Scientist: The target is a putative quinol monooxygenase from Gammaproteobacteria: MSIVVNLQSKAKPETTTKLISFIEEKLPAVRGFSGCMQVSICLNRDSGDLLFYEKWSSKEAHEKYLLNIQNNGVMAQLMSYLSDPPTVNYYESLDI

The starting binder is a nanobody, numbered sequentially rather than by an antibody scheme: EVQLVESGGGLVQAGGSLRLSCVASGITVSTSFLAWYRQPPGNERDWVATIYANGEYYADSVKGRFTVSRDNAKNTLYLQMNSLEPEDTATYYCWDFYSNIWGQGTLVTVSS

In silico complex, binder last:
């Protein structure tokens, strides 16, 4: 079934506004990628913790998206705004 | 088990060069998404360079001075650092995206 994806990182305080603008610019592309069902961006302004909360049709669909942004430099550009590198975790949605 | 071991750090004069190595085990460097990060004293960790597939990407502060590369036969990631500046003083780390494993770091000190 669908899968929940968390991409977690930490925003650099001095470039948070640029990071938000960069994410906003790229959101249409991720939301239009095959298998993407939802992308929500969450920021803890006290800690700088940044969460991409996503739903995808499968883990494989998300992995294809990750490869796409690794190959075209979007991932590297994202990393330039972060103090911690992004980490990805996959979760099954429980029907409870 | 994934391990990354950095080496090659040391004291170097401004304008000098160093090559850092990151020897990997438990992953294959040729197919991995690998990056160099650095942490200047008293500051947050900062991205330096990334290598994946046919792409190499650099922070603006190091473009034209640093080169990331790999030796697939030795399963090793390199960072060639030229024209070093005192602002490059930091502990340098290699990192693997898929395992989320860091090396222990290697200290680079650039004196003026």
């Amino acid at each position: 079934m669908s899968i929940v994806v968390n991409l977690q990182s930490k925003a650099k305080p001095e470039t948070t506004t640029k990071l938000i603008s960069f994410i906003e610019e790229k959101l249409p592309a991720v939301r239009g990628f095959s298998g993407c069902m939802q992308v929500s961006i969450c920021l803890n302004r006290d800690s700088g913790d940044l969460l991409f909360y996503e739903k995808w049709s499968s883990k494989e669909a998300h992995e294809k998206y990750l490869l796409n942004i690794q190959n075209n430099g979007v991932m590297a550009q994202l990393m330039s705004y972060l103090s911690d590198p992004p980490t990805v975790n996959y979760y099954e949605s429980l029907d409870i | 088990e994934v391990q990354l071991v950095e080496s090659g750090g040391g004291l170097v004069q401004a304008g000098g060069s160093l090559r850092l190595s990151c020897v990997a085990s438990g992953i294959t460097v040729s197919t991995s998404f690998l990056a160099w990060y650095r942490q200047p004293p008293g500051n947050e960790r900062d991205w330096v360079a990334t290598i994946y597939a046919n792409g190499e990407y650099y922070a603006d502060s190091v473009k034209g001075r640093f080169t990331v590369s790999r030796d697939n036969a030795k399963n090793t990631l390199y960072l060639q650092m030229n024209s070093l500046e005192p602002e490059d003083t930091a502990t340098y780390y290699c990192w693997d995206f898929y395992s989320n494993i860091w090396g222990q770091g290697t200290l680079v000190t650039v004196s003026s």

Colleague: All structures and binding effects here are computed, and none has been tested experimentally.

Scientist: The binder's Tyr98, in CDR3, hydrogen-bonds to target Gln70. Does Tyr98→Phe give better affinity than the starting design has?

Colleague: No, far poorer predicted affinity, so the starting design remains the incumbent. No reliable binding mode emerges. Phenylalanine lacks tyrosine's hydroxyl, but that alone doesn't establish that the hydrogen bond is essential.

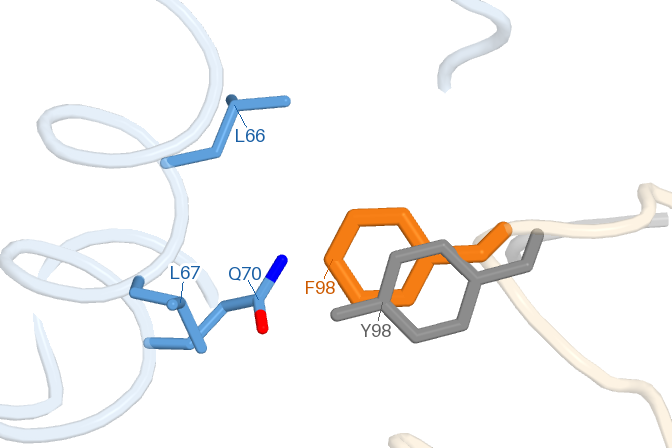
Tyr98→Phe near target Leu66, Leu67 and Gln70, with the old side chain gray, the new one orange and target residues blue. These views use one predicted model apiece and draw its polar contacts as dashes; only those that persist from model to model count as bonds in the text.

Scientist: Ala53 in CDR2 has no lasting contact, while Phe97 in CDR3 rests against target Leu66, Met75, Pro86 and Val88. With Ala53→Ser and Phe97→Leu, is binding tightened or loosened?

Colleague: Loosened, by the look of the prediction. Ser53 grazes target Asn71, and Leu97 meets only target Gln70. Binder Phe33 and Trp95 pick up target Ala76 and Met79 respectively, while binder Asn100 leaves target Thr87. Vacating the hydrophobic patch is a plausible cause, though the two changes aren't separated.

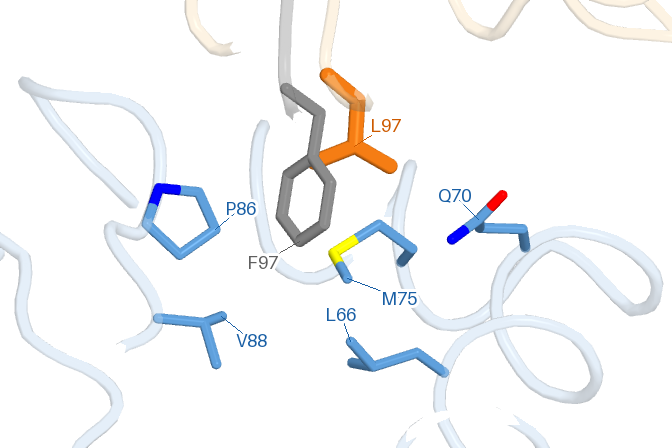
Phe97→Leu with target Leu66, Gln70, Met75, Pro86 and Val88.

Scientist: Phe97→Trp puts a larger ring at that same patch. Does this candidate represent an improvement?

Colleague: No, a large predicted regression, with no dependable placement on the target. The patch may fit a phenyl ring too closely to accept an indole.

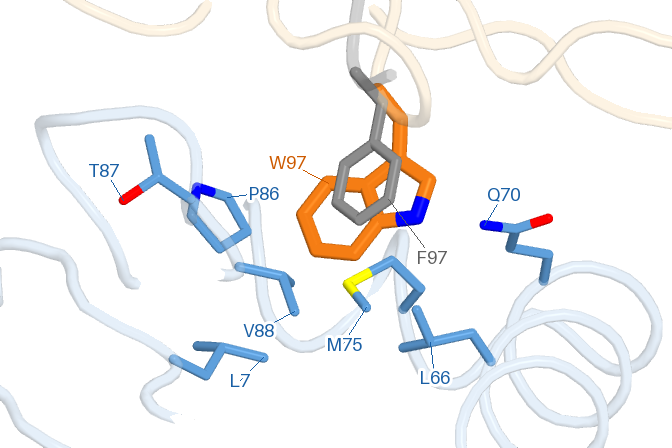
Phe97→Trp among target Leu7, Leu66, Met75, Pro86 and Val88.

Scientist: Phe33, in CDR1, lies against target Gln70, Met75 and Met79. Would you rate Phe33→Trp as positive, negative or null for affinity?

Colleague: Strongly negative, the prediction suggests. The complex is too uncertain to read contacts from, but this largely nonpolar helical surface may prefer phenylalanine's shape.

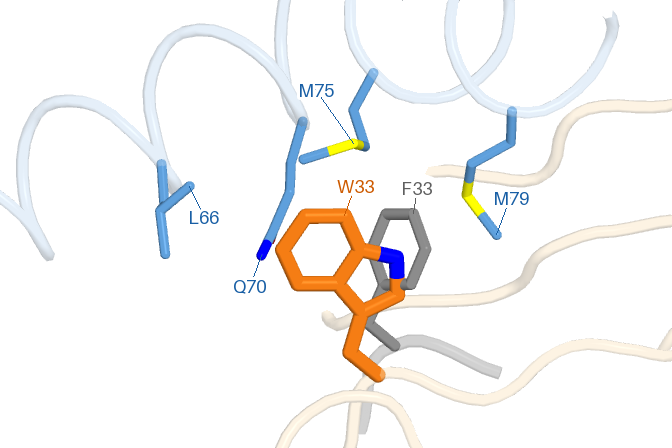
Phe33→Trp beside target Leu66, Gln70, Met75 and Met79.

Scientist: Ala35, also in CDR1, just brushes target Met79. What does Ala35→Ile do to affinity?

Colleague: It lowers predicted affinity sharply, and no convincing complex forms. Isoleucine suits methionine chemically, so I suspect there is too little room for it.

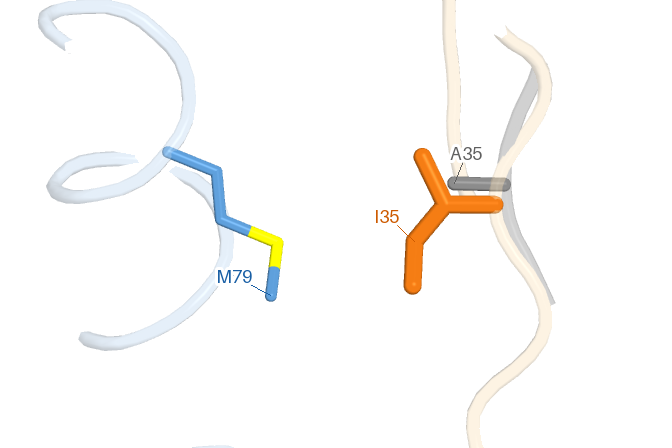
Ala35→Ile next to target Met79.

Scientist: Tyr57 in CDR2 covers target Gly73 and Ala76. Does Tyr57→Lys give better affinity than the incumbent has?

Colleague: No, about equal predicted affinity, so tyrosine stays. Lysine keeps target Ala76 and adds packing and a hydrogen bond with target Gln77. Binder Phe33 and Thr50 gain target Ala76, and binder Tyr52 gains target Gly73, while binder Asn100 loses target Thr87. The gains and losses apparently cancel.

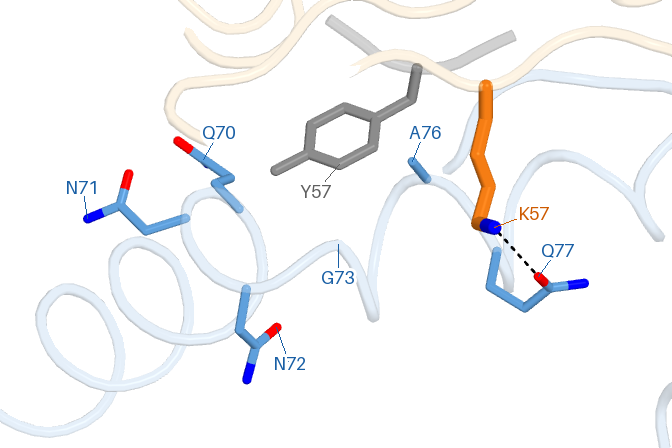
Tyr57→Lys with target Gly73, Ala76, Gln77 and their neighbors.

Scientist: Back at the binder's Ala35, with its light touch on target Met79, does Ala35→Arg tighten or loosen binding?

Colleague: It loosens binding greatly in the model, leaving no trustworthy arrangement. A long, charged side chain is probably hard to accommodate in a cramped, nonpolar spot.

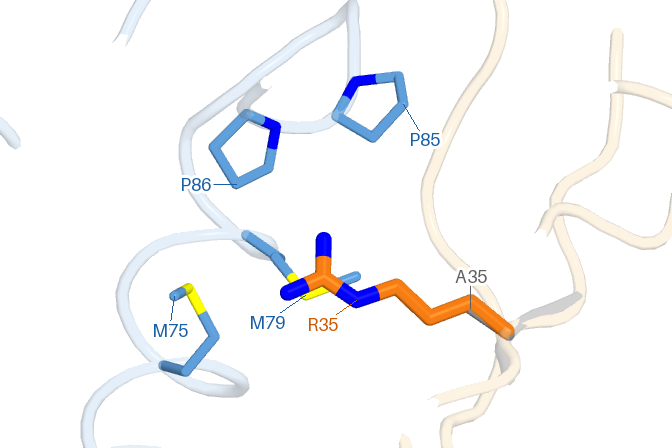
Ala35→Arg laid onto the earlier design's pose, with target Met75, Met79, Pro85 and Pro86.

Scientist: Thr50 in CDR2 also only skims target Met79. Is Thr50→Trp an improvement?

Colleague: No, a severe computed regression. Without a credible complex, contacts can't explain it, though tryptophan's fused rings may be the wrong shape for this space.

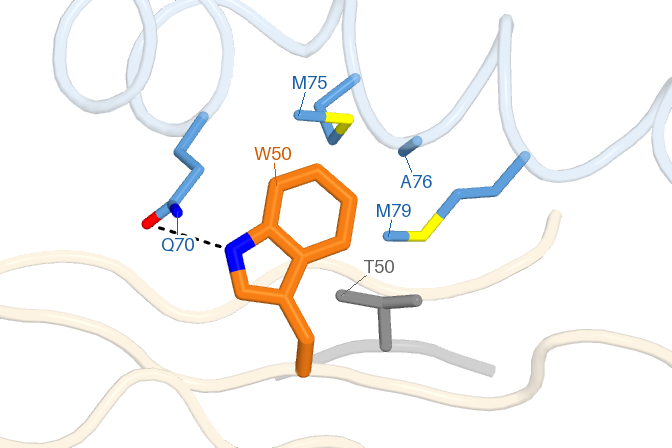
Thr50→Trp near target Gln70, Met75, Ala76 and Met79.

Scientist: Binder Phe33 touches target Gln70, Met75 and Met79, and Tyr52 in CDR2 leans on target Leu67 and Gln70. How do you rate Phe33→Leu together with Tyr52→Phe?

Colleague: Negative for predicted affinity, most likely. Each new residue retains only target Gln70, so position 33 loses both methionines and position 52 loses the leucine. Reduced hydrophobic packing could explain it, but neither change can be blamed alone.

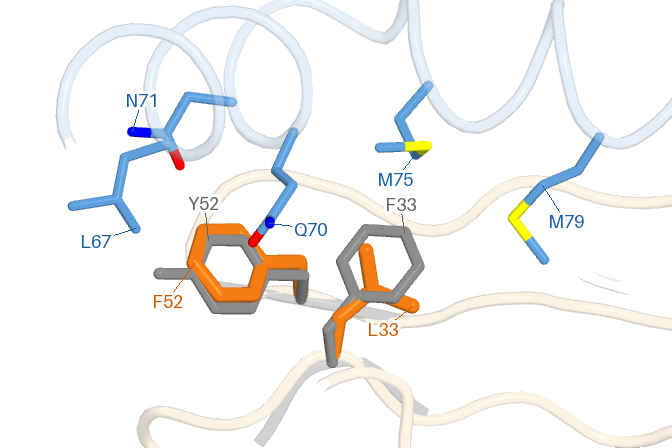
Phe33→Leu and Tyr52→Phe with target Leu67, Gln70, Asn71, Met75 and Met79.

Scientist: Phe97→Tyr adds a hydroxyl to the binder ring that sits among target Leu66, Met75, Pro86 and Val88. What does that do to affinity?

Colleague: It lowers expected affinity steeply, and the binder finds no well-defined position. Burying a hydroxyl without a partner is probably costly. Alongside the leucine and tryptophan candidates, this suggests a site selective for both shape and polarity.

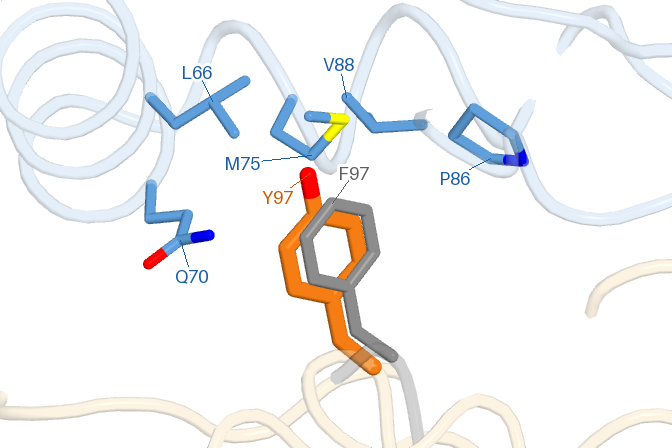
Phe97→Tyr among target Leu66, Gln70, Met75, Pro86 and Val88.

Scientist: Tyr52→Ala removes the binder ring lying against target Leu67 and Gln70. Does it give better affinity than the incumbent has?

Colleague: Yes, better predicted affinity, and this candidate becomes the incumbent. Ala52 makes only glancing contact with target Gln70 and Asn71, so the contacts don't explain the gain. Perhaps the ring was crowding the target helix.

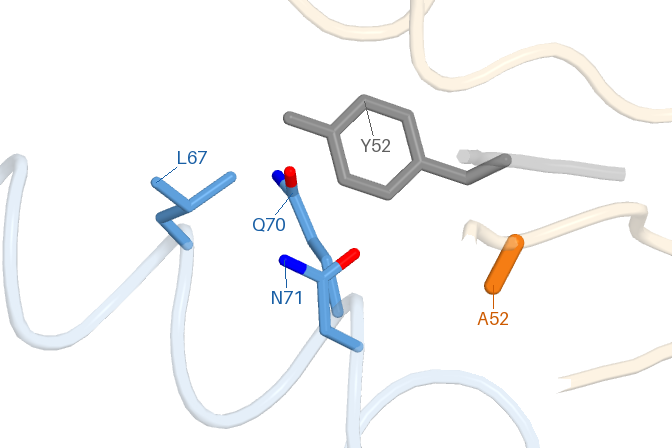
Tyr52→Ala beside target Leu67, Gln70 and Asn71.

Scientist: With Ala52 in place, binder Tyr98 both touches and hydrogen-bonds to target Gln70. With Tyr98→Ser, is binding tightened or loosened?

Colleague: Seemingly neither, as modeled, so tyrosine stays. Serine hardly reaches Gln70. Binder Phe97 gains that residue but loses target Val88, and binder Trp47 loses target Ala76. The hydrogen bond looks dispensable here, which leaves the earlier phenylalanine result unexplained.

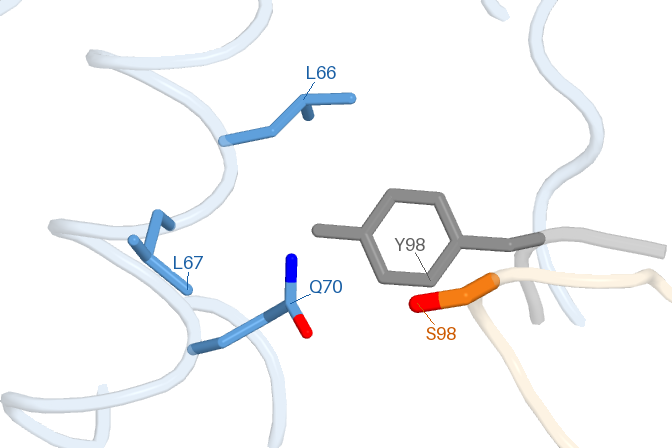
Tyr98→Ser near target Leu66, Leu67 and Gln70.

Scientist: Does Tyr98→Arg, replacing the same partner of target Gln70, represent an improvement?

Colleague: No, predicted binding is neither better nor worse, and the incumbent stands. Arginine makes no persistent contact. Binder Thr50 gains target Ala76 and binder Phe97 gains target Gln70, while binder Trp47 loses target Ala76 and Met79. The interface seems able to resettle without help from position 98.

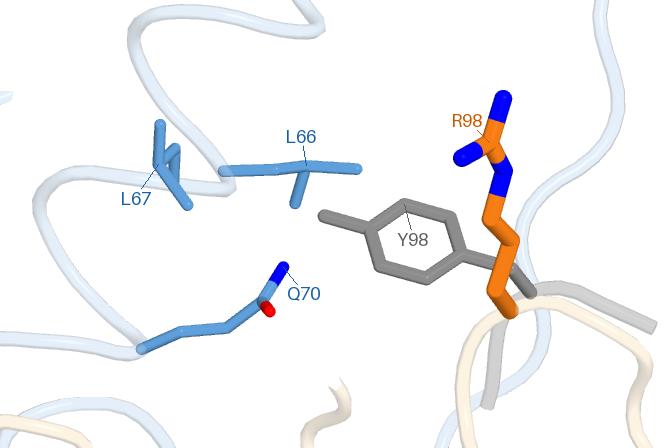
Tyr98→Arg near target Leu66, Leu67 and Gln70.

Scientist: Binder Phe33 still rests on target Gln70, Met75 and Met79. Is Phe33→Thr positive, negative or null?

Colleague: Very negative for computed affinity, with no reliable docking. A short, polar side chain presumably can't cover the methionines as the ring does.

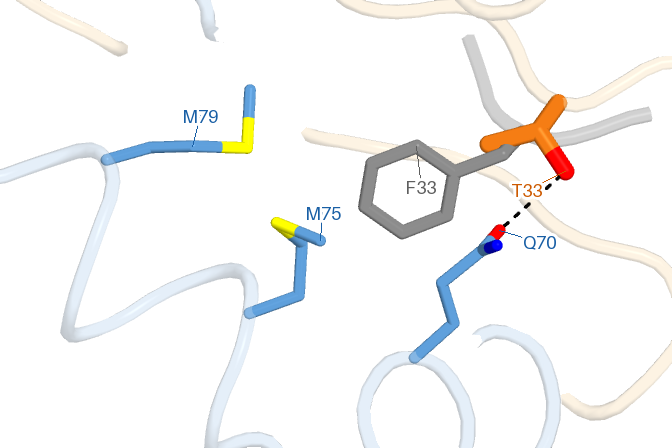
Phe33→Thr with target Gln70, Met75 and Met79.

Scientist: Gly55 in CDR2 has no regular contact with the target. What does Gly55→Ser do to affinity?

Colleague: It raises predicted affinity, so Ser55 joins Ala52 in the incumbent. Serine just reaches target Asn71, while binder Asn54 stops packing against that residue. This exchange explains little, although replacing a flexible glycine might steady the loop.

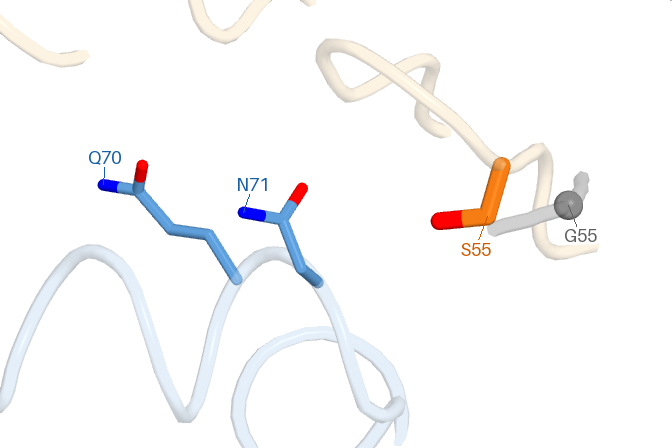
Gly55→Ser beside target Gln70 and Asn71.

Scientist: In this incumbent, Phe33 keeps its contacts with target Gln70, Met75 and Met79. Does Phe33→Trp give better affinity in this setting?

Colleague: No, far poorer predicted affinity again. This time the contacts are readable: tryptophan keeps target Gln70 and Met75 but loses Met79, while binder Ala52 settles against target Gln70. The larger ring apparently fits less well, though the lost contact may not account for the whole drop.

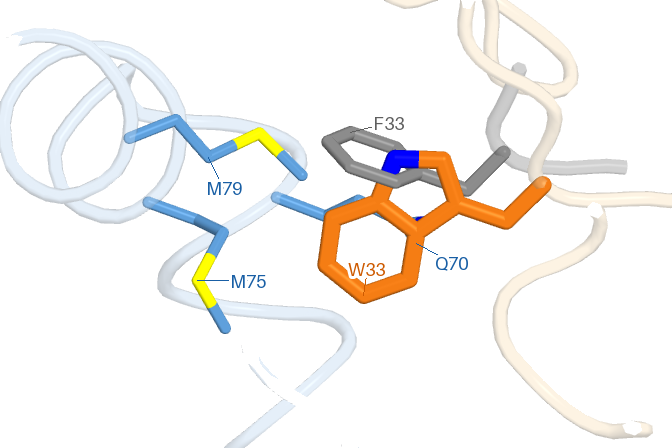
Phe33→Trp with target Gln70, Met75 and Met79.

Scientist: Binder Thr50 grazes target Met79, and binder Ala52 brushes target Gln70 and Asn71. With Thr50→Tyr and Ala52→Asn, is binding tightened or loosened?

Colleague: Tightened, by the look of the prediction, and both changes enter the incumbent. Tyr50 lies against target Gln70, Met75, Ala76 and Met79, hydrogen-bonding to the backbone of Gln70 and Ala76. Asn52 hydrogen-bonds to target Gln70 and Asn71. That asparagine on the target also gains a hydrogen bond from binder Ser55 and packing from binder Tyr57.

Meanwhile, binder Tyr98 trades its bond to target Gln70 for contact with target Glu63, and binder Phe33 and Phe97 lose target Met79 and Met75 respectively. Tyrosine may fill a gap that tryptophan couldn't fit, while Asn52 complements the target's amides, but neither change earns the credit alone.

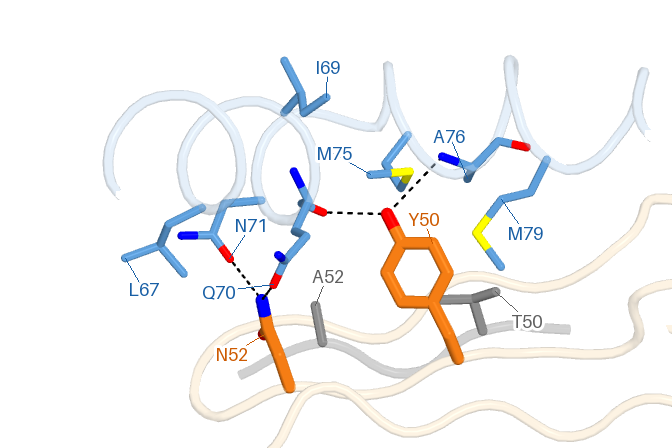
Thr50→Tyr and Ala52→Asn with target Gln70, Asn71, Met75, Ala76 and Met79.

Scientist: Thr28 in CDR1 makes no sustained target contact. Is Thr28→Asp an improvement?

Colleague: No, modeled binding is essentially unchanged, so threonine stays. Aspartate makes no contact either, and its charge is probably too distant to matter.

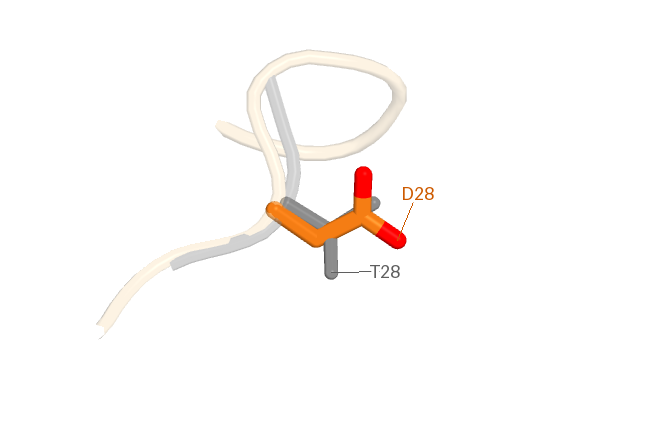
Thr28→Asp, with no target residue close enough to draw.

Scientist: Binder Tyr98 now lies against target Glu63, Leu66 and Val88. How do you rate Tyr98→Trp?

Colleague: Null for predicted affinity, most likely, so the incumbent is kept. Tryptophan preserves those contacts and adds target Tyr90, but extra surface here seems to bring little.

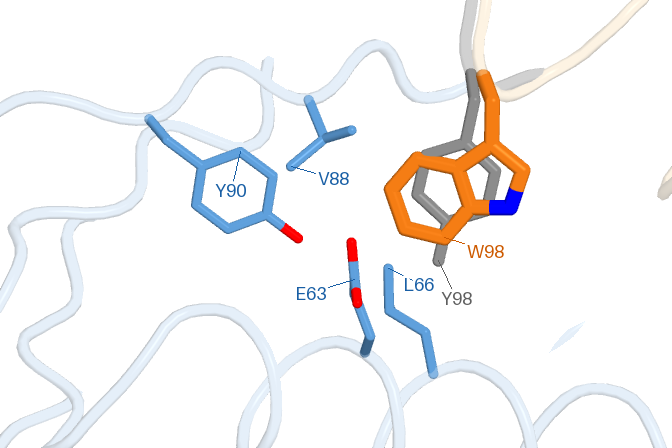
Tyr98→Trp with target Glu63, Leu66, Val88 and Tyr90.

Scientist: Which design is best overall?

Colleague: The one carrying Thr50→Tyr, Tyr52→Asn (by way of alanine) and Gly55→Ser, all in CDR2. It is predicted to bind far better than the start, with a confidently modeled interface: EVQLVESGGGLVQAGGSLRLSCVASGITVSTSFLAWYRQPPGNERDWVAYINANSEYYADSVKGRFTVSRDNAKNTLYLQMNSLEPEDTATYYCWDFYSNIWGQGTLVTVSS

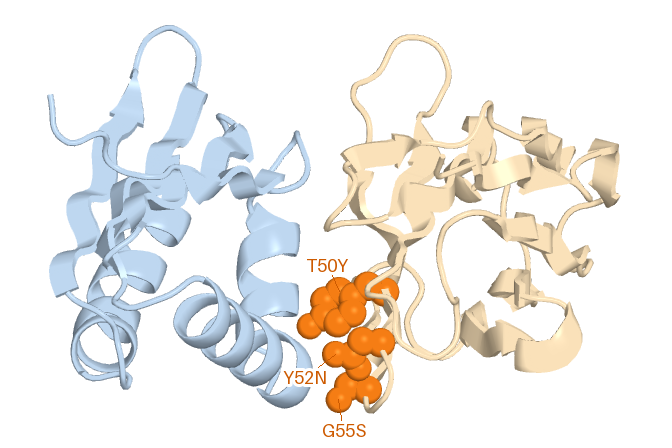
The final complex, with the target pale blue, the binder pale orange and side chains that differ from the start as orange spheres.

Scientist: So what does this target want from a binder?

Colleague: The predictions favor phenylalanine at binder positions 33 and 97, the first against target Gln70 and Met75, the second against target Leu66, Pro86 and Val88. In CDR2 they favor Tyr50, which combines packing with backbone hydrogen bonds, together with compact polar residues at 52 and 55 facing target Gln70 and Asn71.

Around these, binder Tyr37, Trp95 and Trp102 meet target Pro85, and binder Trp47 covers target Ala76, Met79 and Ser80. Binder Arg45 and Asp46 form salt bridges with target Asp84 and Lys12 respectively. No candidate varies these residues, so their importance is inferred from contacts alone.

Binder positions 28 and 57 tolerate the changes tried, as does 98, apart from phenylalanine in the starting design. The predictions argue against resizing either key phenylalanine or making it polar, enlarging Ala35, and putting tryptophan at 50. They reward a close fit and well-placed hydrogen bonds over added bulk.